# Sequence changes in a minibinder against a BFN domain-containing protein

The target is a BFN domain-containing protein from Bacillota, possibly a single domain of it.

Target sequence: MLIPVKVKQIVLDQTLNPVVLLGEPEGNQVLPIWVGPFEAQAIALAMQGILTPRPLTHDLLRSLCENLGVEVNKVLVQDIRDGTYYAELYLRQGDREVVVDARPSDAIALALRTNAPLYITEKVAAYTLNVEDLVSEDQAEELQQMLTDIKPEVDKKHLH

Starting binder sequence: GEEEELKEEARKLLKKYKSQFTFLFSEKGIDISEVEEAINYMDEEQLRRLLEILKSMLEGLKSF

Folding the sequences together gives this model.
């Protein structure tokens, strides 16, 4: 079974390495994937809709697909072996279908540029983390209460 | 004073780990820009508690 996901955010770990967080749009489960800094930048630019003056590598990949009549049908994070994630690009050119091995980072960067759906397998989904285990509901409620308690002062500052 | 030092510490922590806090806050429906603005109006007790919460969130991320 394939589980649909999207890129929820890119974060830095404690040693400042980029981590892409995949998850269901409304879900609390996230899959952390460590990526290189150039690939993290490519993903971040696509998420933000930022265009560079010259096409970067993943923009070039999208242009090759477009100019050769290749459709990116889906991207799948298919497997994990010895801590390494493996992804597949499902491509179609006319009636020909091709599956290409790719790093998750490159596959995700291309998926965002082509609006291709992203999926993970059940095997890969076993490595997801629950966000609620990272931030307790009590902590979130307390922070919200603190923000609510100061709202009158903030609103007063925005008069005029 | 102590209040202003705590404000600066909280701002520094949020800036240093902005990506992490943006993610964690958004998953709980909390706007990080509202937290950053709120620091300006917090008293010492609120700031100490905020710092405890922020540091606890970062400790949770280490288990990634």
């Amino acid at each position: 079974m394939l589980i649909p996901v999207k890129v929820k955010q890119i974060v830095l770990d404690q040693t400042l390495n980029p981590v892409v967080l995949l998850g269901e749009p409304e879900g609390n489960q996230v899959l952390p994937i460590w990526v290189g800094p150039f690939e993290a930048q490519a993903i971040a630019l696509a998420m933000q809709g930022i265009l560079t003056p010259r096409p970067l590598t993943h923009d070039l990949l999208r242009s090759l697909c477009e100019n050769l009549g290749v459709e990116v049908n889906k991207v799948l994070v298919q497997d994990i072996r010895d801590g390494t994630y493996y992804a597949e690009l499902y491509l179609r050119q006319g009636d020909r279908e091709v599956v290409v091995d790719a790093r998750p980072s490159d596959a995700i960067a291309l998926a965002l540029r082509t609006n291709a759906p992203l999926y993970i397998t059940e095997k890969v989904a076993a490595y997801t983390l629950n966000v609620e285990d990272l931030v307790s509901e009590d902590q979130a409620e307390e922070l919200q209460q603190m923000l609510t308690d100061i709202k009158p002062e903030v609103d007063k500052k925005h008069l005029h | 004073g102590e209040e202003e030092e705590l404000k600066e510490e909280a701002r520094k922590l949020l800036k240093k780990y902005k990506s992490q806090f943006t993610f964690l806050f958004s998953e709980k429906g909390i706007d990080i820009s509202e937290v950053e603005e709120a620091i300006n109006y917090m008293d010492e007790e609120q700031l100490r508690r905020l710092l405890e919460i922020l540091k606890s969130m970062l400790e949770g991320l280490k288990s990634f």

All structures and effects on binding described here are computed predictions, and none has been tested by experiment.

1. Does Q46V/F64I leave predicted binding unchanged? No, it goes up, and this variant becomes the parent, the design that further changes build on. The starting binder has no reliable placement on the target. Now V46, in binder helix 4, rests against target M146, while the terminal I64 meets target P32, W34 and L129. Both put branched hydrocarbon on nonpolar surfaces, though neither can be credited alone.

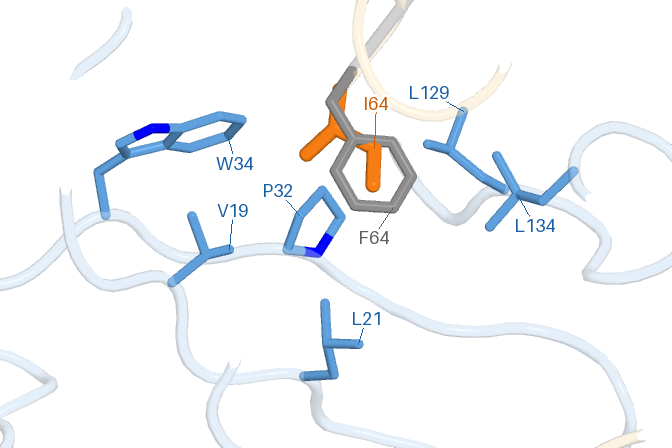
F64I, with the old side chain in gray, the new one in orange, and target V19, L21, P32, W34, L129 and L134 in blue. The close-ups each come from a single predicted structure, whose polar contacts are dashed; a bond that most other predictions lack is treated as absent in the text.

2. Which direction does predicted affinity move with Q20H/K28V? Sharply upward, and both changes are kept. In helix 2, H20 retains glutamine's hydrogen bond to the target L12 backbone, loses the one to D13 and adds packing on V11. V28 gives up lysine's salt bridges to target E132 and E137 and its hydrogen bond to V135, yet still lies against V135 and A140. Binder S19 and F23 also gain contacts, so better packing may outweigh the lost polar bonds.

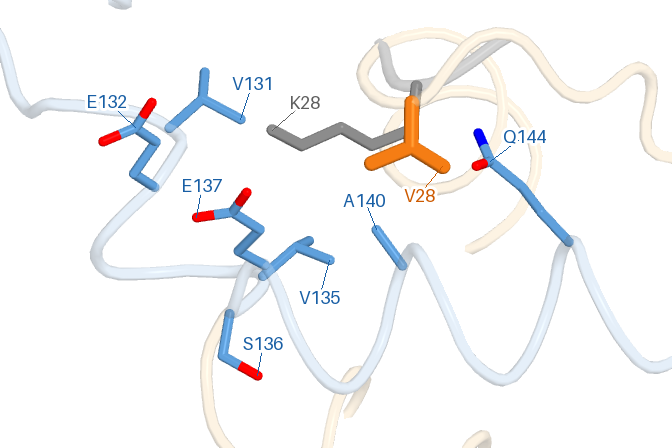
K28V among target E132, V135, E137, A140 and Q144.

3. Can I order E27Q/Y41F without expecting to lose binding? No, predicted binding drops steeply, and the parent stays. Neutral Q27 still touches target V131 but cannot form glutamate's salt bridge with target K8. F41 keeps tyrosine's contacts with target I150, V154 and K157 and adds E153. The lost charge pair is the likelier cause, although the missing hydroxyl is not tested separately.

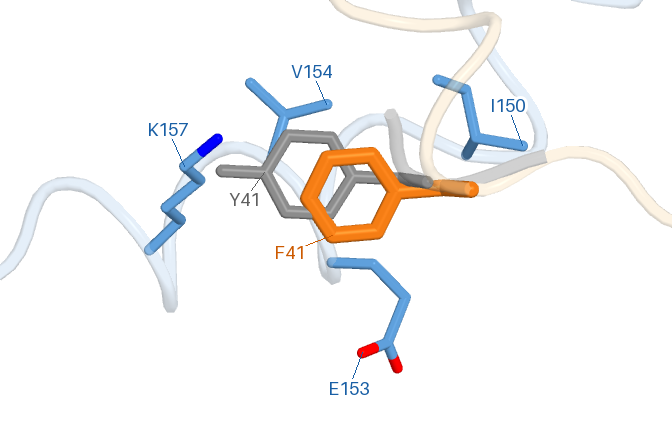
Y41F beside target I150, E153, V154 and K157.

4. Does H20E/F25L leave modeled binding unchanged? Yes, roughly, so the parent is retained. E20 preserves the hydrogen bond to the target L12 backbone and the contact with V11, while the smaller L25 only grazes target L143. Binder V46 and I53 pick up contacts along the same target helix, which may offset the loss of the phenyl ring.

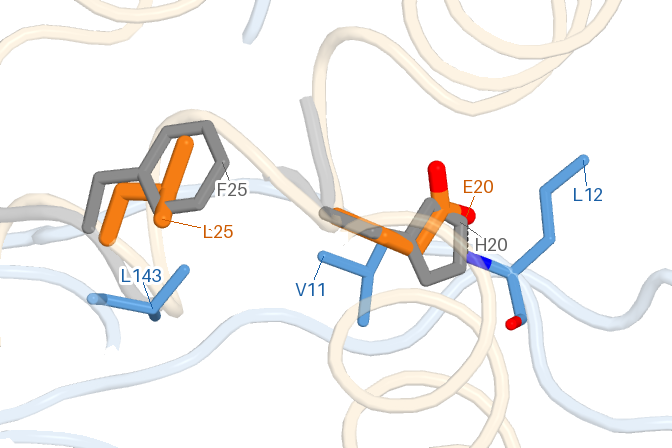
H20E/F25L with target V11, L12 and L143.

5. Which way does computed affinity move with I30K/R49M? Far downward, and the pair is discarded. In the parent, loop residue I30 nestles against target L143, Q144 and L147, and R49 lies along target M146 while forming a salt bridge with E142. The variant cannot be placed with confidence. A charge on a largely nonpolar patch and the loss of a charge pair are both plausible causes.

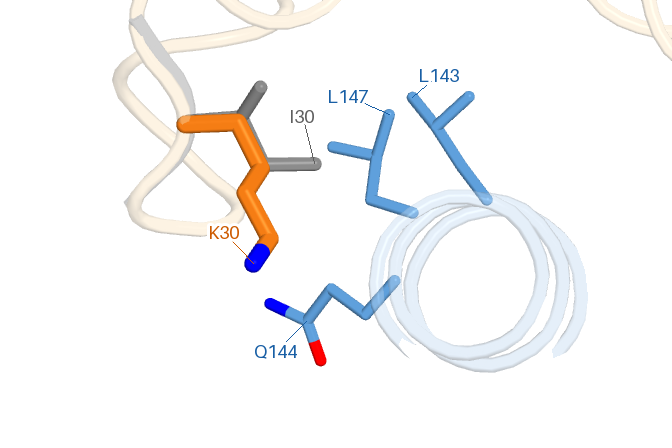
I30K laid onto the parent's pose, with target L143, Q144 and L147.

6. Is E37K/I53S safe to order, as far as predicted binding goes? No, a large drop is expected, and the parent stands. Neither E37 nor K37 makes a lasting contact with the target here. I53 in helix 4 covers target E142 and M146, whereas the small, polar S53 merely brushes Q139 and M146. This suggests that position 53 needs nonpolar bulk, though the charge reversal could also contribute.

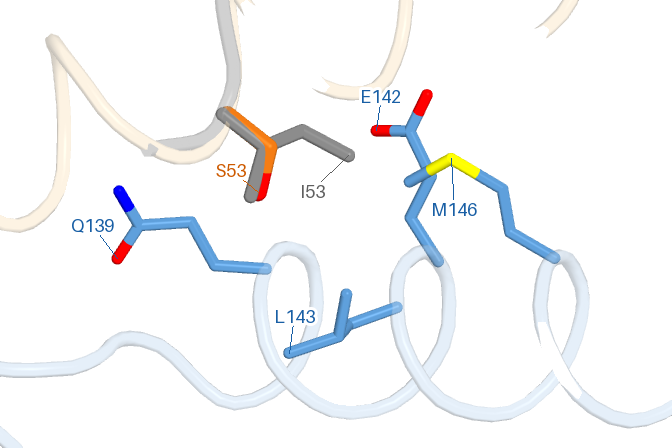
I53S facing target Q139, E142, L143 and M146.

7. Does predicted binding stay the same with S19N/L50A? No, it rises, and both changes pass into the parent. N19 keeps serine's contact with target Q9 and adds a hydrogen bond to the I10 backbone, probably because its amide reaches farther. A50 largely lets go of target M146, but binder V46 now meets that residue, and binder A38 and I53 gain contacts with target I150 and Q139, respectively. Either change could be responsible.

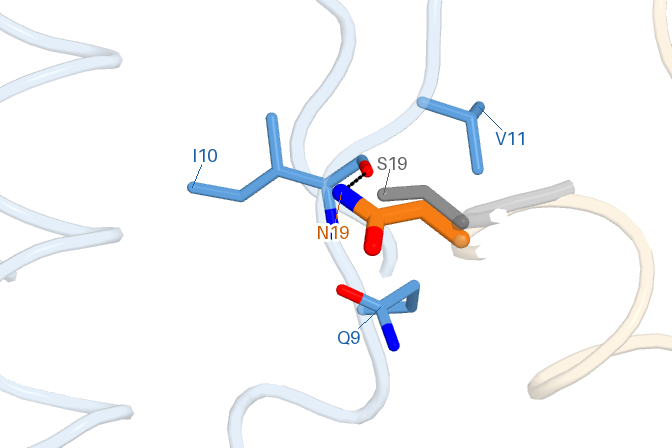
S19N alongside target Q9, I10 and V11.

8. Where does modeled affinity go with S56N/I64F? Steeply down, so neither change is kept. S56 hydrogen bonds to target Q139, which N56 hardly touches, and binder E59 loses its hydrogen bond to target Q14. F64 adds target L21 and L134 to isoleucine's partners, W34 and L129. The wider contact evidently does not rescue the pair, and the lost polar bonds may account for some of the cost.

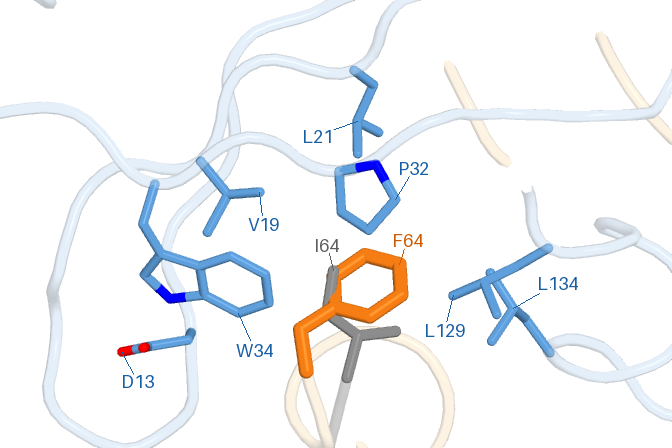
I64F among target L21, P32, W34, L129 and L134.

9. Can I make V35E/K62H and expect binding to hold? No, it is predicted to fall a long way, and the parent remains. V35 in helix 3 sits on target L147, while E35 brings a carboxylate near target L143 and L147 and scarcely engages either leucine. H62 stays against target D13 and Q14, but a different hydrogen bond to Q14 replaces the one between the backbones. Both the misplaced charge and the altered bonding may hurt.

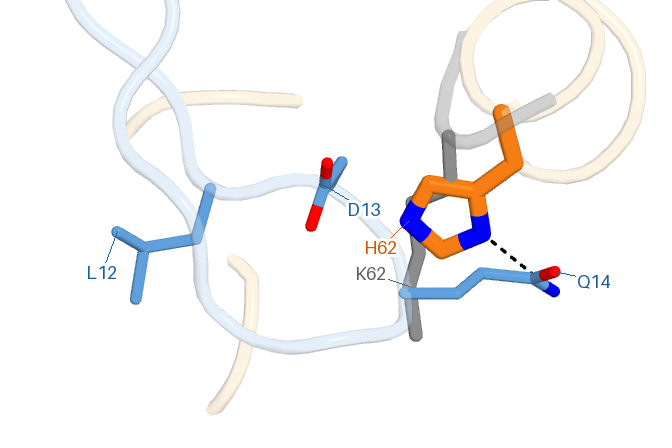
K62H next to target L12, D13 and Q14.

10. Does F23V/I53L leave computed binding unchanged? No, it falls greatly, and the pair is dropped. The parent's F23 spans target K8, Q9, L21 and V30, and its I53 touches target Q139, E142 and M146. The variant has no dependable bound structure to inspect. Leucine preserves isoleucine's size and nonpolar character, whereas valine lacks the reach of a phenyl ring, so F23V is the stronger suspect.

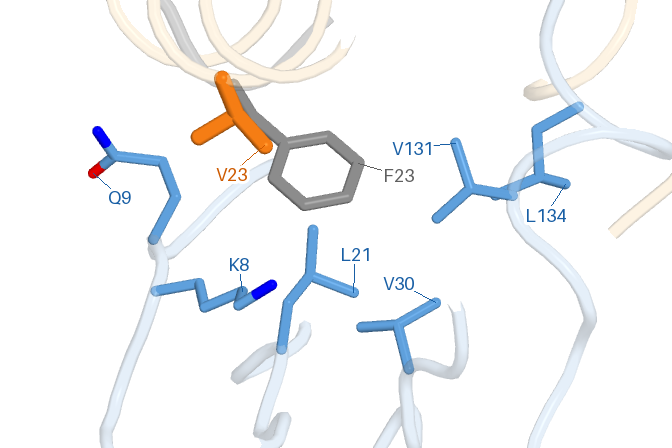
F23V laid onto the parent's pose, with target K8, Q9, L21 and V30.

11. Which direction does predicted affinity take with L24Y/E37R? Far downward, leaving the parent in place. Binder L24 only skims target V135, and E37 by now rests against target V154. With both changed, the binder's position becomes uncertain. The light original contacts do not explain so large a loss, although tyrosine might crowd the interface and arginine might be repelled by nearby target K157.

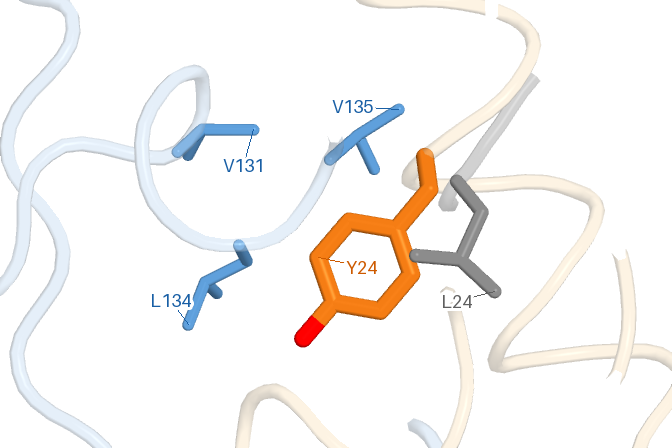
L24Y near target V131, L134 and V135.

12. Can I order H20F/I53N without worrying about predicted binding? No, it weakens severely, and neither change is adopted. No trustworthy pose emerges, so the explanation rests on the parent. Phenylalanine's side chain cannot reproduce H20's hydrogen bond to the target L12 backbone. Asparagine puts a polar group where I53 meets target Q139, E142 and M146, echoing the serine of trial 6.

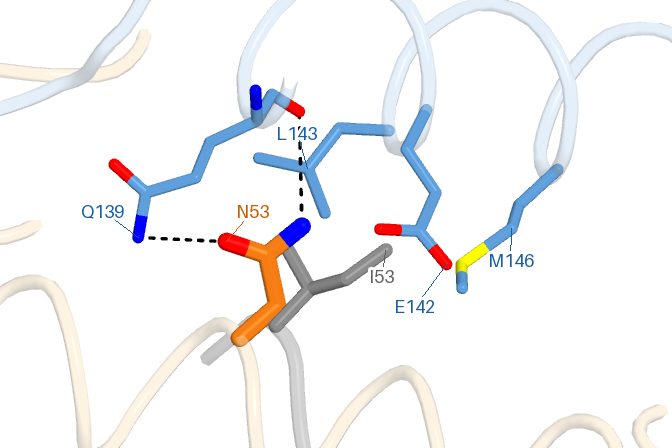
I53N opposite target Q139, E142, L143 and M146.

13. Is modeled binding unaffected by A38S/R49F? No, it drops heavily, and the parent carries on. Binder A38 touches target I150, a nonpolar partner that probably suits a methyl group better than a hydroxyl. F49 cannot replace arginine's salt bridge with target E142. As in trial 5, the variant lacks both R49 and a reliable pose, which suggests that the charge matters without isolating it.

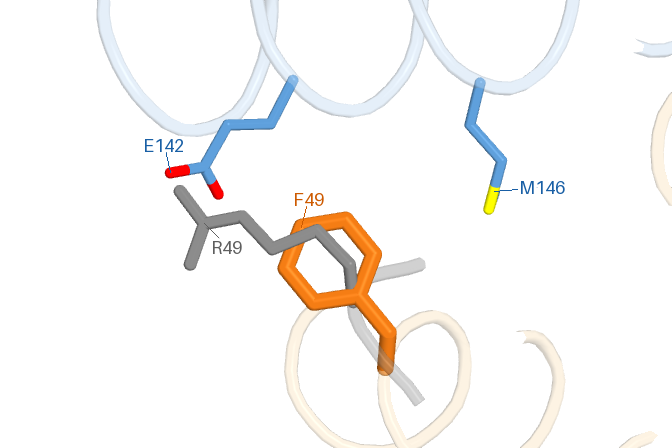
R49F with target E142 and M146.

14. Which way does predicted affinity shift with M42F/K62M? Upward, and this variant becomes the parent. Loop residue M42 has no persistent target contact, but F42 reaches target M146 and I150, a good match for a rigid nonpolar ring. M62 retains lysine's contacts with target D13 and Q14, including the backbone hydrogen bond, although binder E59 loses its bond to Q14. The ring's added packing is the most visible explanation, but M62 may share the credit.

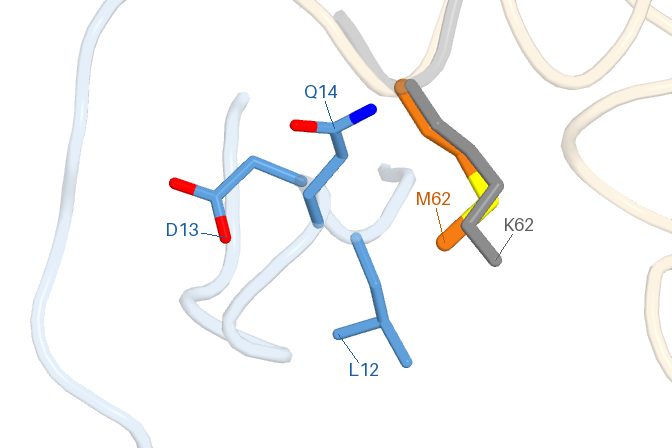
K62M beside target L12, D13 and Q14.

15. Can I introduce V28A/I30Y and expect to keep binding? No, it is predicted to decline, so the parent is unchanged. Trimming V28 to alanine removes its contacts with target V135 and A140. Y30 meets target Q144 and L147, whereas I30 meets L143 and Q144, and binder F25 also loses L143. The pair appears to cover this nonpolar stretch less well, despite small gains elsewhere.

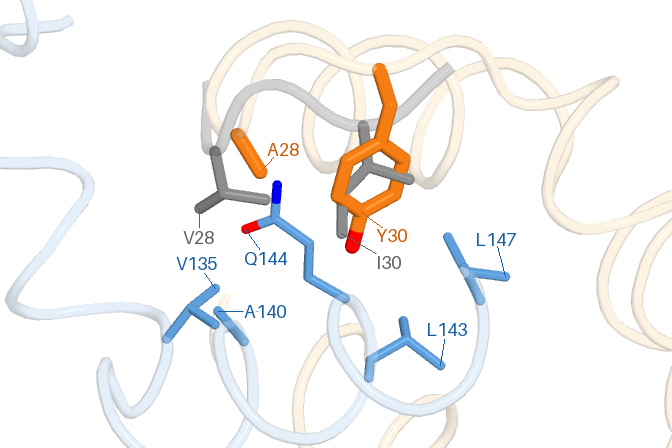
V28A/I30Y with target V135, A140, L143, Q144 and L147.

16. Does V46I/I64F leave predicted binding where it is? No, it goes down, and the pair is set aside. I46 touches target M146 just as valine does. F64 extends beyond target W34 and L129 to V19, P32 and L134, but binder A38 loses target I150 and binder M57 loses target V135. The added bulk may shift the binder's seating. As in trial 8, a broader footprint at position 64 accompanies a poorer result.

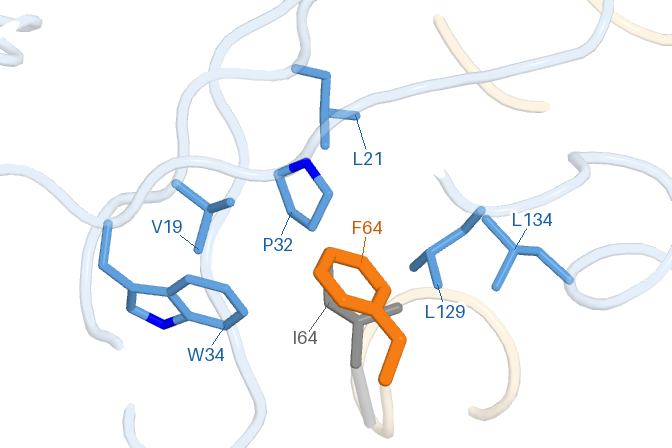
I64F surrounded by target V19, P32, W34, L129 and L134.

17. Which direction does computed affinity move with I53L/G60A? Essentially nowhere, and the parent is kept. L53 holds isoleucine's contacts with target Q139 and E142 and adds M146, while A60's methyl group settles on target L134, which glycine hardly reaches. These additions bring no clear benefit. Leucine seems tolerated at 53, which strengthens the case against F23V in trial 10.

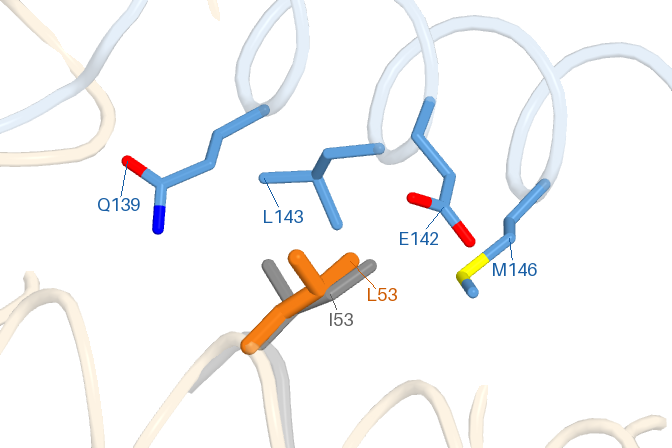
I53L against target Q139, E142, L143 and M146.

18. Can I order N19L/E59L with no predicted loss of binding? No, binding likely drops, and the parent stays. L19 still touches target Q9 but has no amide to hydrogen bond with the I10 backbone. Position 59 makes only glancing contact with target Q14 as either residue. The lost hydrogen bond is the likelier cause, consistent with trial 7.

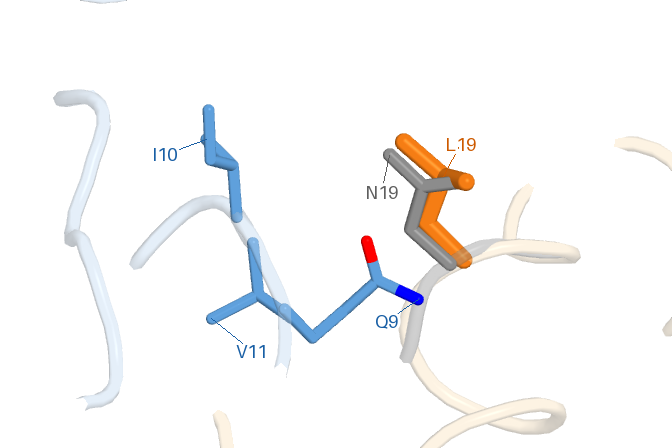
N19L alongside target Q9, I10 and V11.

The best design overall comes from trial 14. It carries S19N/Q20H/K28V/M42F/Q46V/L50A/K62M/F64I, has a confidently modeled interface and is predicted to bind far better than the start.

Final binder sequence: GEEEELKEEARKLLKKYKNHFTFLFSEVGIDISEVEEAINYFDEEVLRRALEILKSMLEGLMSI

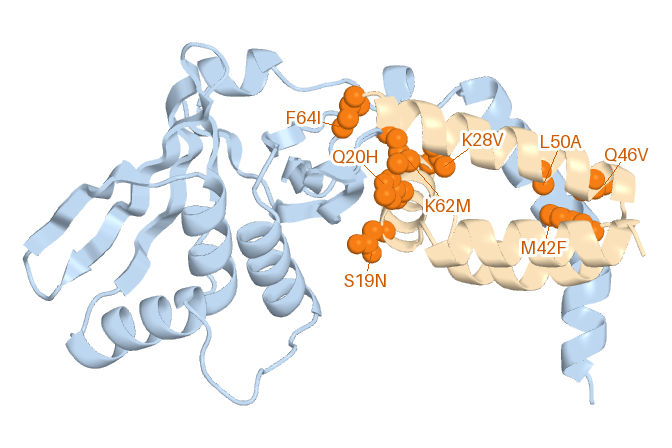
The whole final complex, with the target in pale blue, the binder in pale orange and side chains that differ from the start as orange spheres.

The predictions favor a binder that covers the target's helical surface from V135 to V154 with nonpolar side chains. Binder F25, V28, I30, V35, A38, V46, I53 and M57 supply this cover, together with the rings of Y41 and F42 near target I150. Leucine also appears acceptable at 53. Along the target's K8 to Q14 segment, they favor a large ring at binder position 23 and side chains at 19 and 20 that can hydrogen bond to the target backbone. Position 62 bonds through its own backbone, as either lysine or methionine. Binder E27, R49 and S56 provide an acid for target K8, a base for E142 and a small hydroxyl for Q139, while I64 suits target W34 and L129.

Because the changes come in pairs, the cautions about single positions are inferences. The predictions argue against charged or polar residues at binder positions 30, 35, 38 and 53, removing the charge at 27 or 49, and nonpolar replacements at 19 or 20. They also disfavor shrinking 23 or 28 and placing an aromatic ring at 24 or 64.